Scientist: What surface does the binder cover on this DUF4426 domain-containing protein from Gammaproteobacteria? Here are the sequences.

Target: MANPVIADSMIPEARVMDQEPVQLGSYQIYFSAFNSTFIPPSVAEQYNLRRGGRYGIVNIAIRDVAAGDMGKAVTGRISGHTMNLLTQKTNLQFSEVTEGSAIYYLADFKFSDEELLKFAIDVTPQGSSRSETLRFEQTFYK

Starting minibinder: ENEIVYFEVDGKKYAIEFHDKSAQVPGVSEDEERLFFFVEGLNVEIRYFKGQKDLALELAKKIIEEVNKRQ

In silico complex, binder last:
Amino acid sequence: MANPVIADSMIPEARVMDQEPVQLGSYQIYFSAFNSTFIPPSVAEQYNLRRGGRYGIVNIAIRDVAAGDMGKAVTGRISGHTMNLLTQKTNLQFSEVTEGSAIYYLADFKFSDEELLKFAIDVTPQGSSRSETLRFEQTFYK
Amino acid sequence: ENEIVYFEVDGKKYAIEFHDKSAQVPGVSEDEERLFFFVEGLNVEIRYFKGQKDLALELAKKIIEEVNKRQ
Repeated sequence: MANPVIADSMIPEARVMDQEPVQLGSYQIYFSAFNSTFIPPSVAEQYNLRRGGRYGIVNIAIRDVAAGDMGKAVTGRISGHTMNLLTQKTNLQFSEVTEGSAIYYLADFKFSDEELLKFAIDVTPQGSSRSETLRFEQTFYK
Repeated sequence: ENEIVYFEVDGKKYAIEFHDKSAQVPGVSEDEERLFFFVEGLNVEIRYFKGQKDLALELAKKIIEEVNKRQ
């Protein structure tokens, strides 16, 4: 029985917090949702996003992997809504953000502390005749 | 209230938010804390043990600087 203890657990570890991407042909669609206070203030100001303890952000990115294993960031059409447990829907308004070679889409939404929200987001990559609907849910804390 | 440390690189102001109530998070031990930041479309979490907050903050700053250099 040899189970070596590996890794110095005293060292901080970083990871990117995304859901597993959804596949649509050669496109991979990455998505995440998080508190708006994570957004750089300069990005929030530039794109008129609400930033504060009662607002969240949805982030969508599309990569076309036909060109290789890392793929290319591509544009697309993004629309969708949140739904709470009372089945009340609130539409999401996405802004396209470009930073260097990165292209991503941000939308803000309001939430109450400990609120579970369900997301339905339609994504149509530029040049694609097909769309994908992302569905996920997440609880948000002030 | 979560603590937020602001960090500026090339005129861009970033936010690094500390979450020190990790006992309420599945998969994170009571001895661990987390920080979060968003850079170029990436939502990043750094997990660290209590007492390593300064090291975690330095790592966050290095990641932000490195990502900005590659653009």

Colleague: It covers a strand edge and the patch beside it. The binder's fourth strand pairs backbone to backbone with target Glu13, Arg15 and Met17, and its helix rests on target Pro12. Its sheet lies over target Phe34 and the stretch from Thr37 to Pro41. Every structure and outcome here is a model's prediction, plausible but untested by experiment.

Scientist: What happens with Glu17→Val + His19→Asp + Glu40→Asp in the binder?

Colleague: Computed binding goes down. Val17, on the second strand, touches target Thr37 but cannot make glutamate's hydrogen bond to it. In the loops, Asp19 has no stable contact, and Asp40 puts negative charge near target Glu99. Lost bonding or repulsion could be responsible, but the swaps aren't separated.

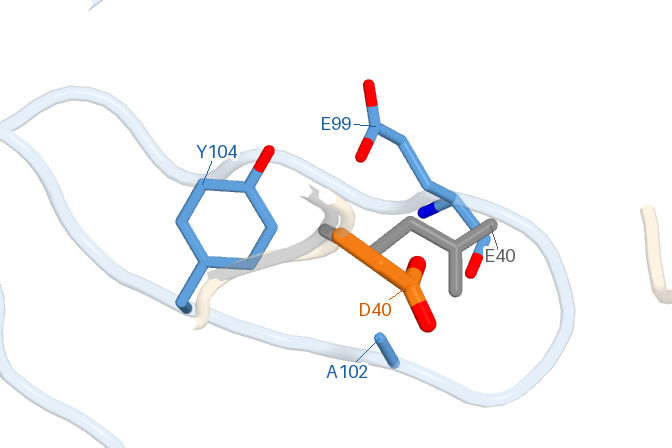
Glu40→Asp near target Glu99, Ala102 and Tyr104, with the old side chain gray, the new one orange and target residues blue. Throughout, dashed lines are the polar contacts of just the one model drawn; the text goes by what most predictions agree on, which may be fewer bonds.

Scientist: And Ile4→Asn, on the first strand?

Colleague: That mutant is a much poorer predicted binder. Ile4 rests against target Thr37, whereas with asparagine the model finds no reliable placement for the binder. A branched, nonpolar side chain probably suits both that contact and the strand itself.

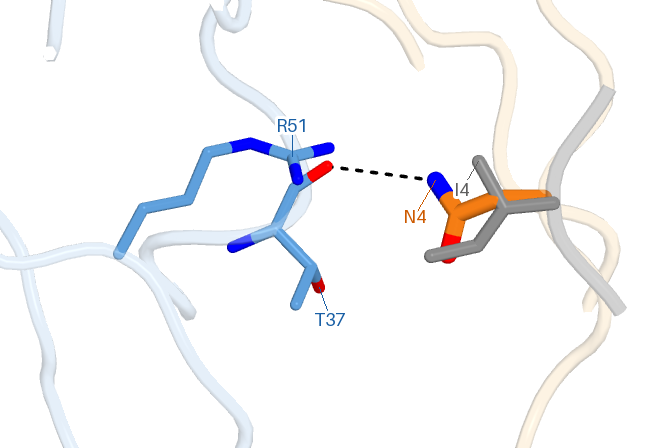
Ile4→Asn with target Thr37 and Arg51.

Scientist: What about Phe36→Ser, on the third strand?

Colleague: Computed binding drops steeply. Binder Phe36 lies against target Phe38, and without it the docking becomes uncertain. Serine is presumably too small and polar to cover that aromatic ring.

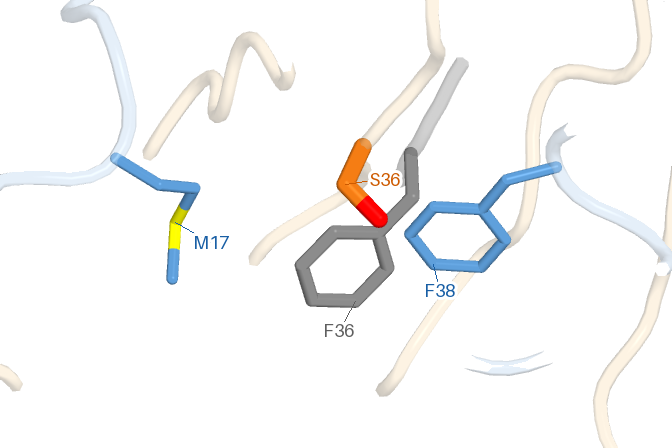
Phe36→Ser beside target Met17 and Phe38.

Scientist: How does Asn43→Leu fare, on the fourth strand?

Colleague: It is predicted to be beneficial, and this mutant becomes the parent sequence. Leucine keeps the backbone pairing with target Met17 and the contacts with Met17 and Phe38, but leaves Phe34. The surroundings are hydrophobic, which may suit it, though no new contact explains the gain.

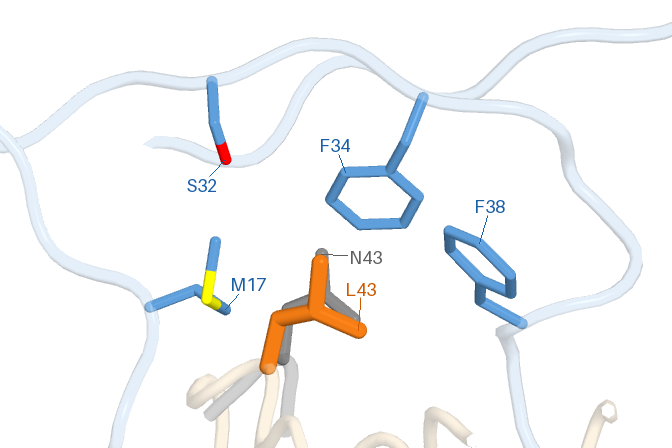
Asn43→Leu among target Met17, Ser32, Phe34 and Phe38.

Scientist: What does Lys13→Glu + Glu17→Asn + Glu40→Ala do?

Colleague: It gives a better predicted binder, so all three swaps enter the parent sequence. Asn17 hydrogen-bonds to both the side chain and backbone of target Thr37. Ala40 keeps a backbone bond to target Glu99 while removing a negative charge nearby. Binder Glu13, on the second strand, loses lysine's bonds to target Ser42, but binder Phe38 gains backbone pairing with target Phe38. No single swap can be credited.

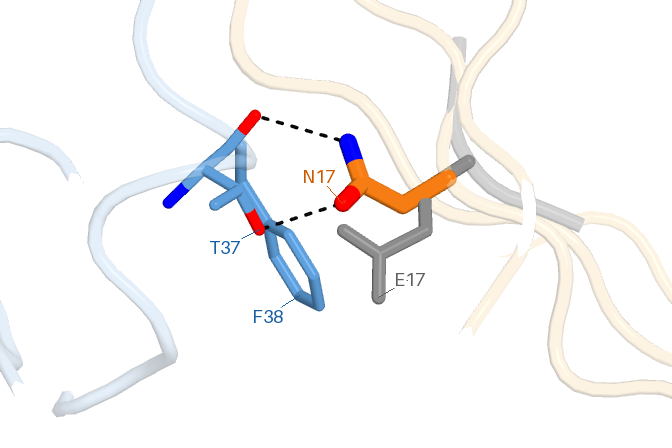
Glu17→Asn beside target Thr37 and Phe38.

Scientist: And Leu43→Asn, restoring the original residue?

Colleague: Computed binding goes up, and asparagine returns to the parent sequence. It keeps leucine's contacts and now hydrogen-bonds to target Ser32, which it didn't do in the starting design. Binder Lys21 and Ser22 also reach the target's tail, at Gln138, Phe140 and Tyr141. The preference at position 43 apparently depends on the rest of the binder.

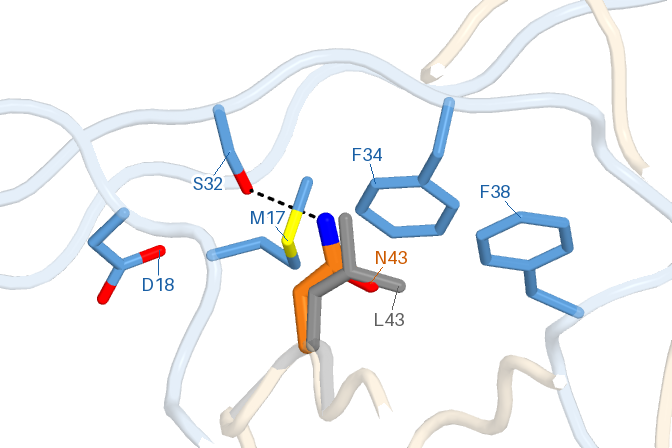
Leu43→Asn with target Met17, Asp18, Ser32, Phe34 and Phe38.

Scientist: What comes of Glu1→Lys + Ile4→Ala + Ser22→Gly?

Colleague: The combination is predicted to be strongly deleterious. All three positions lose steady contact. Glu1 had paired with the backbone of target Lys142, Ile4 had touched Thr37, and loop residue Ser22 had bonded to Asn35, Gln138 and Tyr141. Alanine has less reach and glycine has no hydroxyl, but the blame can't be apportioned.

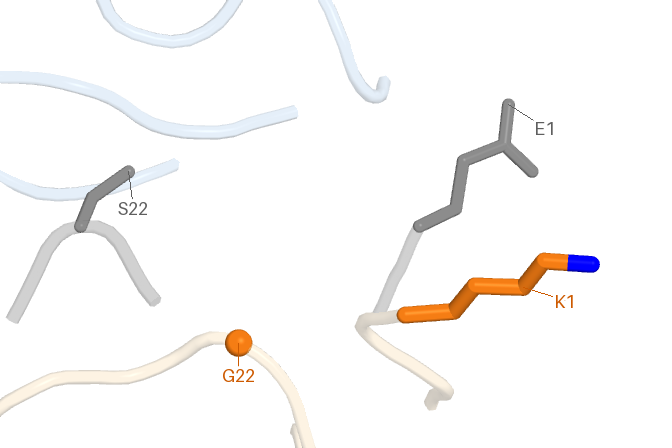
Ser22→Gly and Glu1→Lys, with the old binder overlaid on the new pose and no target residue near enough to draw.

Scientist: What about Gln52→Leu, in the loop before the helix?

Colleague: That is predicted to be neutral, so the parent sequence stays. Glutamine only grazes target Met10 and Pro12, while leucine settles against Met10. Extra nonpolar contact at this margin seems to add little.

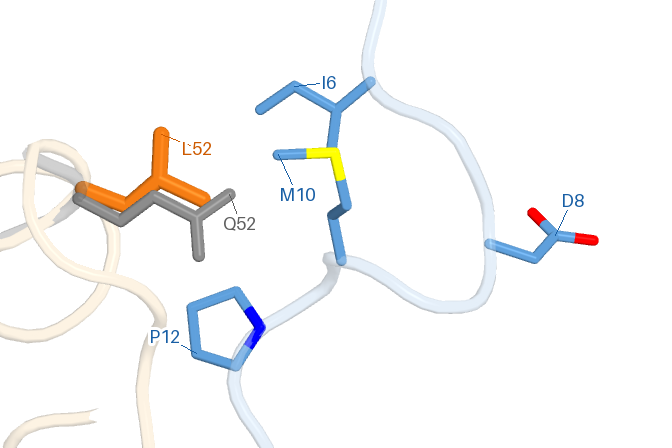
Gln52→Leu near target Ile6, Asp8, Met10 and Pro12.

Scientist: And Ile46→Glu, on the fourth strand?

Colleague: Computed binding falls sharply. Ile46 sits against target Ala14, amid the paired strands, and with glutamate no dependable complex emerges. Burying a charge against a methyl group is likely costly.

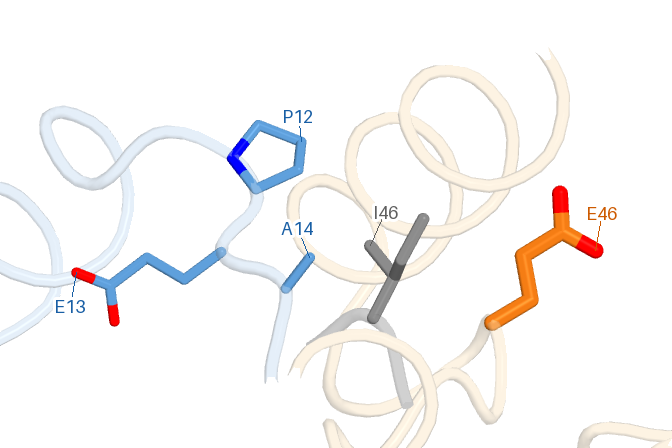
Ile46→Glu overlaid on the earlier design's pose, with target Pro12, Glu13 and Ala14.

Scientist: How does Asn17→Lys turn out?

Colleague: It makes a far poorer predicted binder. Lysine still touches target Phe38 but loses the hydrogen bonds to Thr37. Binder Ile4 also leaves Thr37, and binder Lys12 loses its salt bridge to target Glu99. A short amide seems to fit here in a way that a long, positive side chain cannot.

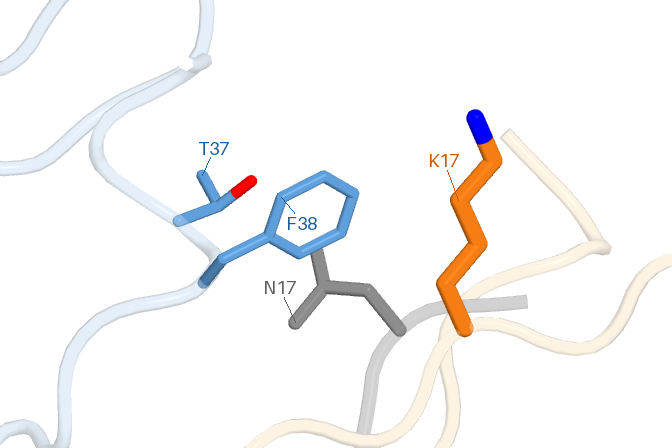
Asn17→Lys beside target Thr37 and Phe38.

Scientist: What happens with Phe36→Met + Arg47→Asn + Ala56→Met?

Colleague: Computed binding goes down a long way. Met36 keeps target Phe38 but loses Met17, and Asn47 no longer pairs with the backbone of target Glu13. In the helix, Met56 touches target Pro12, while binder Leu55 and Leu59 lose it. The bulkier residue may push the helix away, though any of the swaps could contribute.

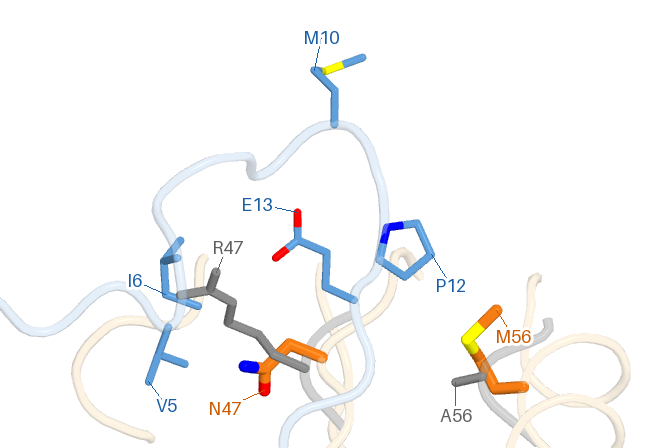
Arg47→Asn and Ala56→Met with target Val5, Ile6, Met10, Pro12 and Glu13.

Scientist: And Phe36→Leu alone?

Colleague: This is predicted to be deleterious, though less so than serine was. Leucine still reaches target Met17 and Phe38, while binder Glu45 loses its side-chain contact with target Arg15. Being nonpolar probably helps, but the broad aromatic ring seems to fill the space best.

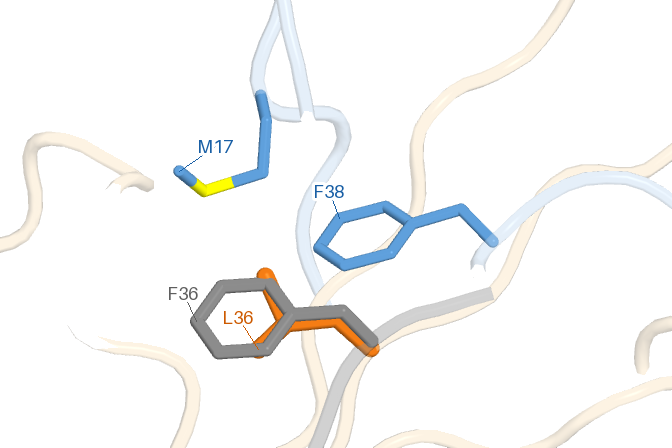
Phe36→Leu beside target Met17 and Phe38.

Scientist: What does Asn43→His do?

Colleague: The mutant is a poorer predicted binder. Histidine retains the backbone pairing and touches target Met17, Phe34 and Phe38, but the bond to Ser32 disappears. Like leucine, it lacks the link that appears to favor asparagine in this parent sequence.

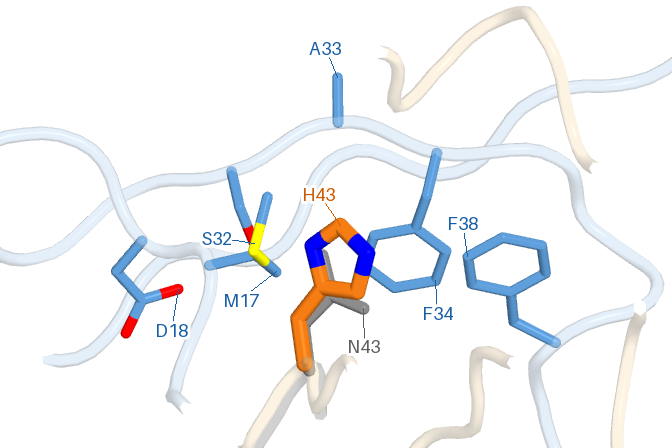
Asn43→His with target Met17, Asp18, Ser32, Ala33, Phe34 and Phe38.

Scientist: What about Ile46→Arg?

Colleague: That is predicted to be severely deleterious. Where isoleucine met target Ala14, arginine leaves the model unable to settle on a pose. With both charges faring so poorly, the site probably needs a compact hydrophobic residue.

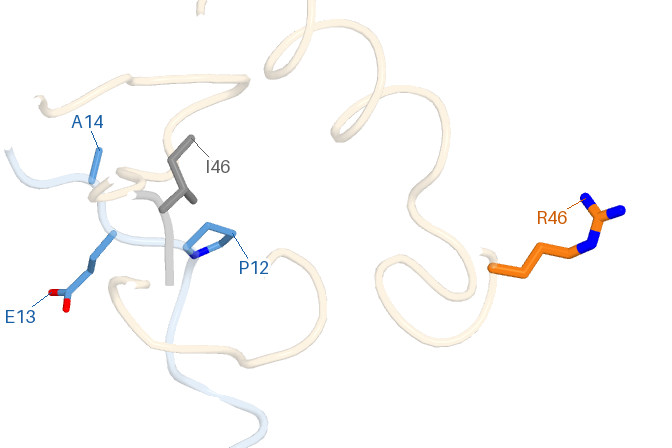
Ile46→Arg overlaid on the earlier design's pose, with target Pro12, Glu13 and Ala14.

Scientist: And Ala23→Pro, in the loop after the second strand?

Colleague: Computed binding declines. Alanine only brushes target Met17, and proline only brushes Tyr141. However, binder Asp20 loses target Phe38, and Ser22 loses Gln138 and Phe140. Proline's restricted backbone may reshape the loop and displace those neighbors.

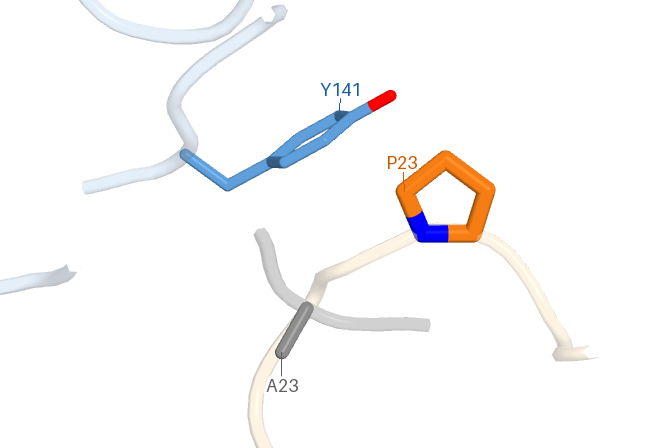
Ala23→Pro near target Tyr141, with the old binder overlaid on the new pose.

Scientist: How about Leu55→Val, in the helix?

Colleague: Computed binding is essentially unchanged, and the parent sequence keeps leucine. Both residues touch target Pro12, so a smaller nonpolar side chain seems sufficient.

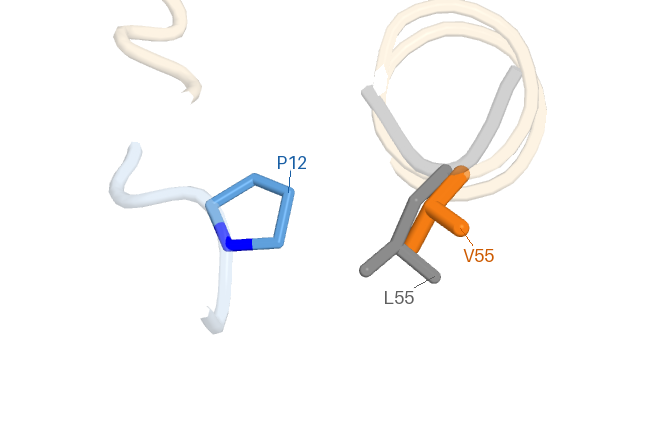
Leu55→Val against target Pro12.

Scientist: Which design is best overall?

Colleague: The one carrying Lys13→Glu + Glu17→Asn + Glu40→Ala, with Asn43 restored. It is a far better predicted binder than the starting design, and its interface is modelled with confidence.

Final sequence: ENEIVYFEVDGKEYAINFHDKSAQVPGVSEDEERLFFFVAGLNVEIRYFKGQKDLALELAKKIIEEVNKRQ

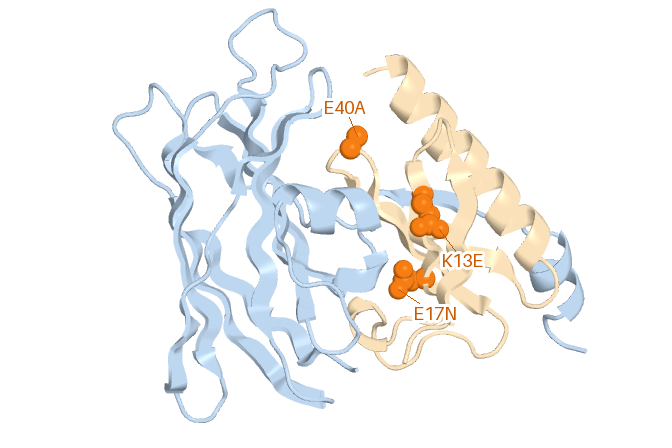
The whole final complex, with the target pale blue, the binder pale orange and side chains that differ from the start as orange spheres.

Scientist: So what does this target want from a binder?

Colleague: The predictions favor a strand paired with target Glu13, Arg15 and Met17, supported by nonpolar side chains: binder Ile46 on target Ala14, Ile4 on Thr37, and aromatic Phe36 on Met17 and Phe38. Binder Phe38 sits centrally, among target Phe34, Ile39 and Tyr104, though no swap tests it.

They also favor short polar residues with a partner in reach: binder Asn17 at target Thr37, Asn43 at Ser32 in this background, and probably Ser22 at the target's tail. Binder positions 52 and 55 tolerate the nonpolar swaps tried.

They disfavor charge at binder position 46, small polar residues at 4 or 36, lysine at 17 and proline at 23. More tentatively, since those swaps come only in combinations, they suggest avoiding bulk against target Pro12 at position 56 and negative charge beside target Glu99.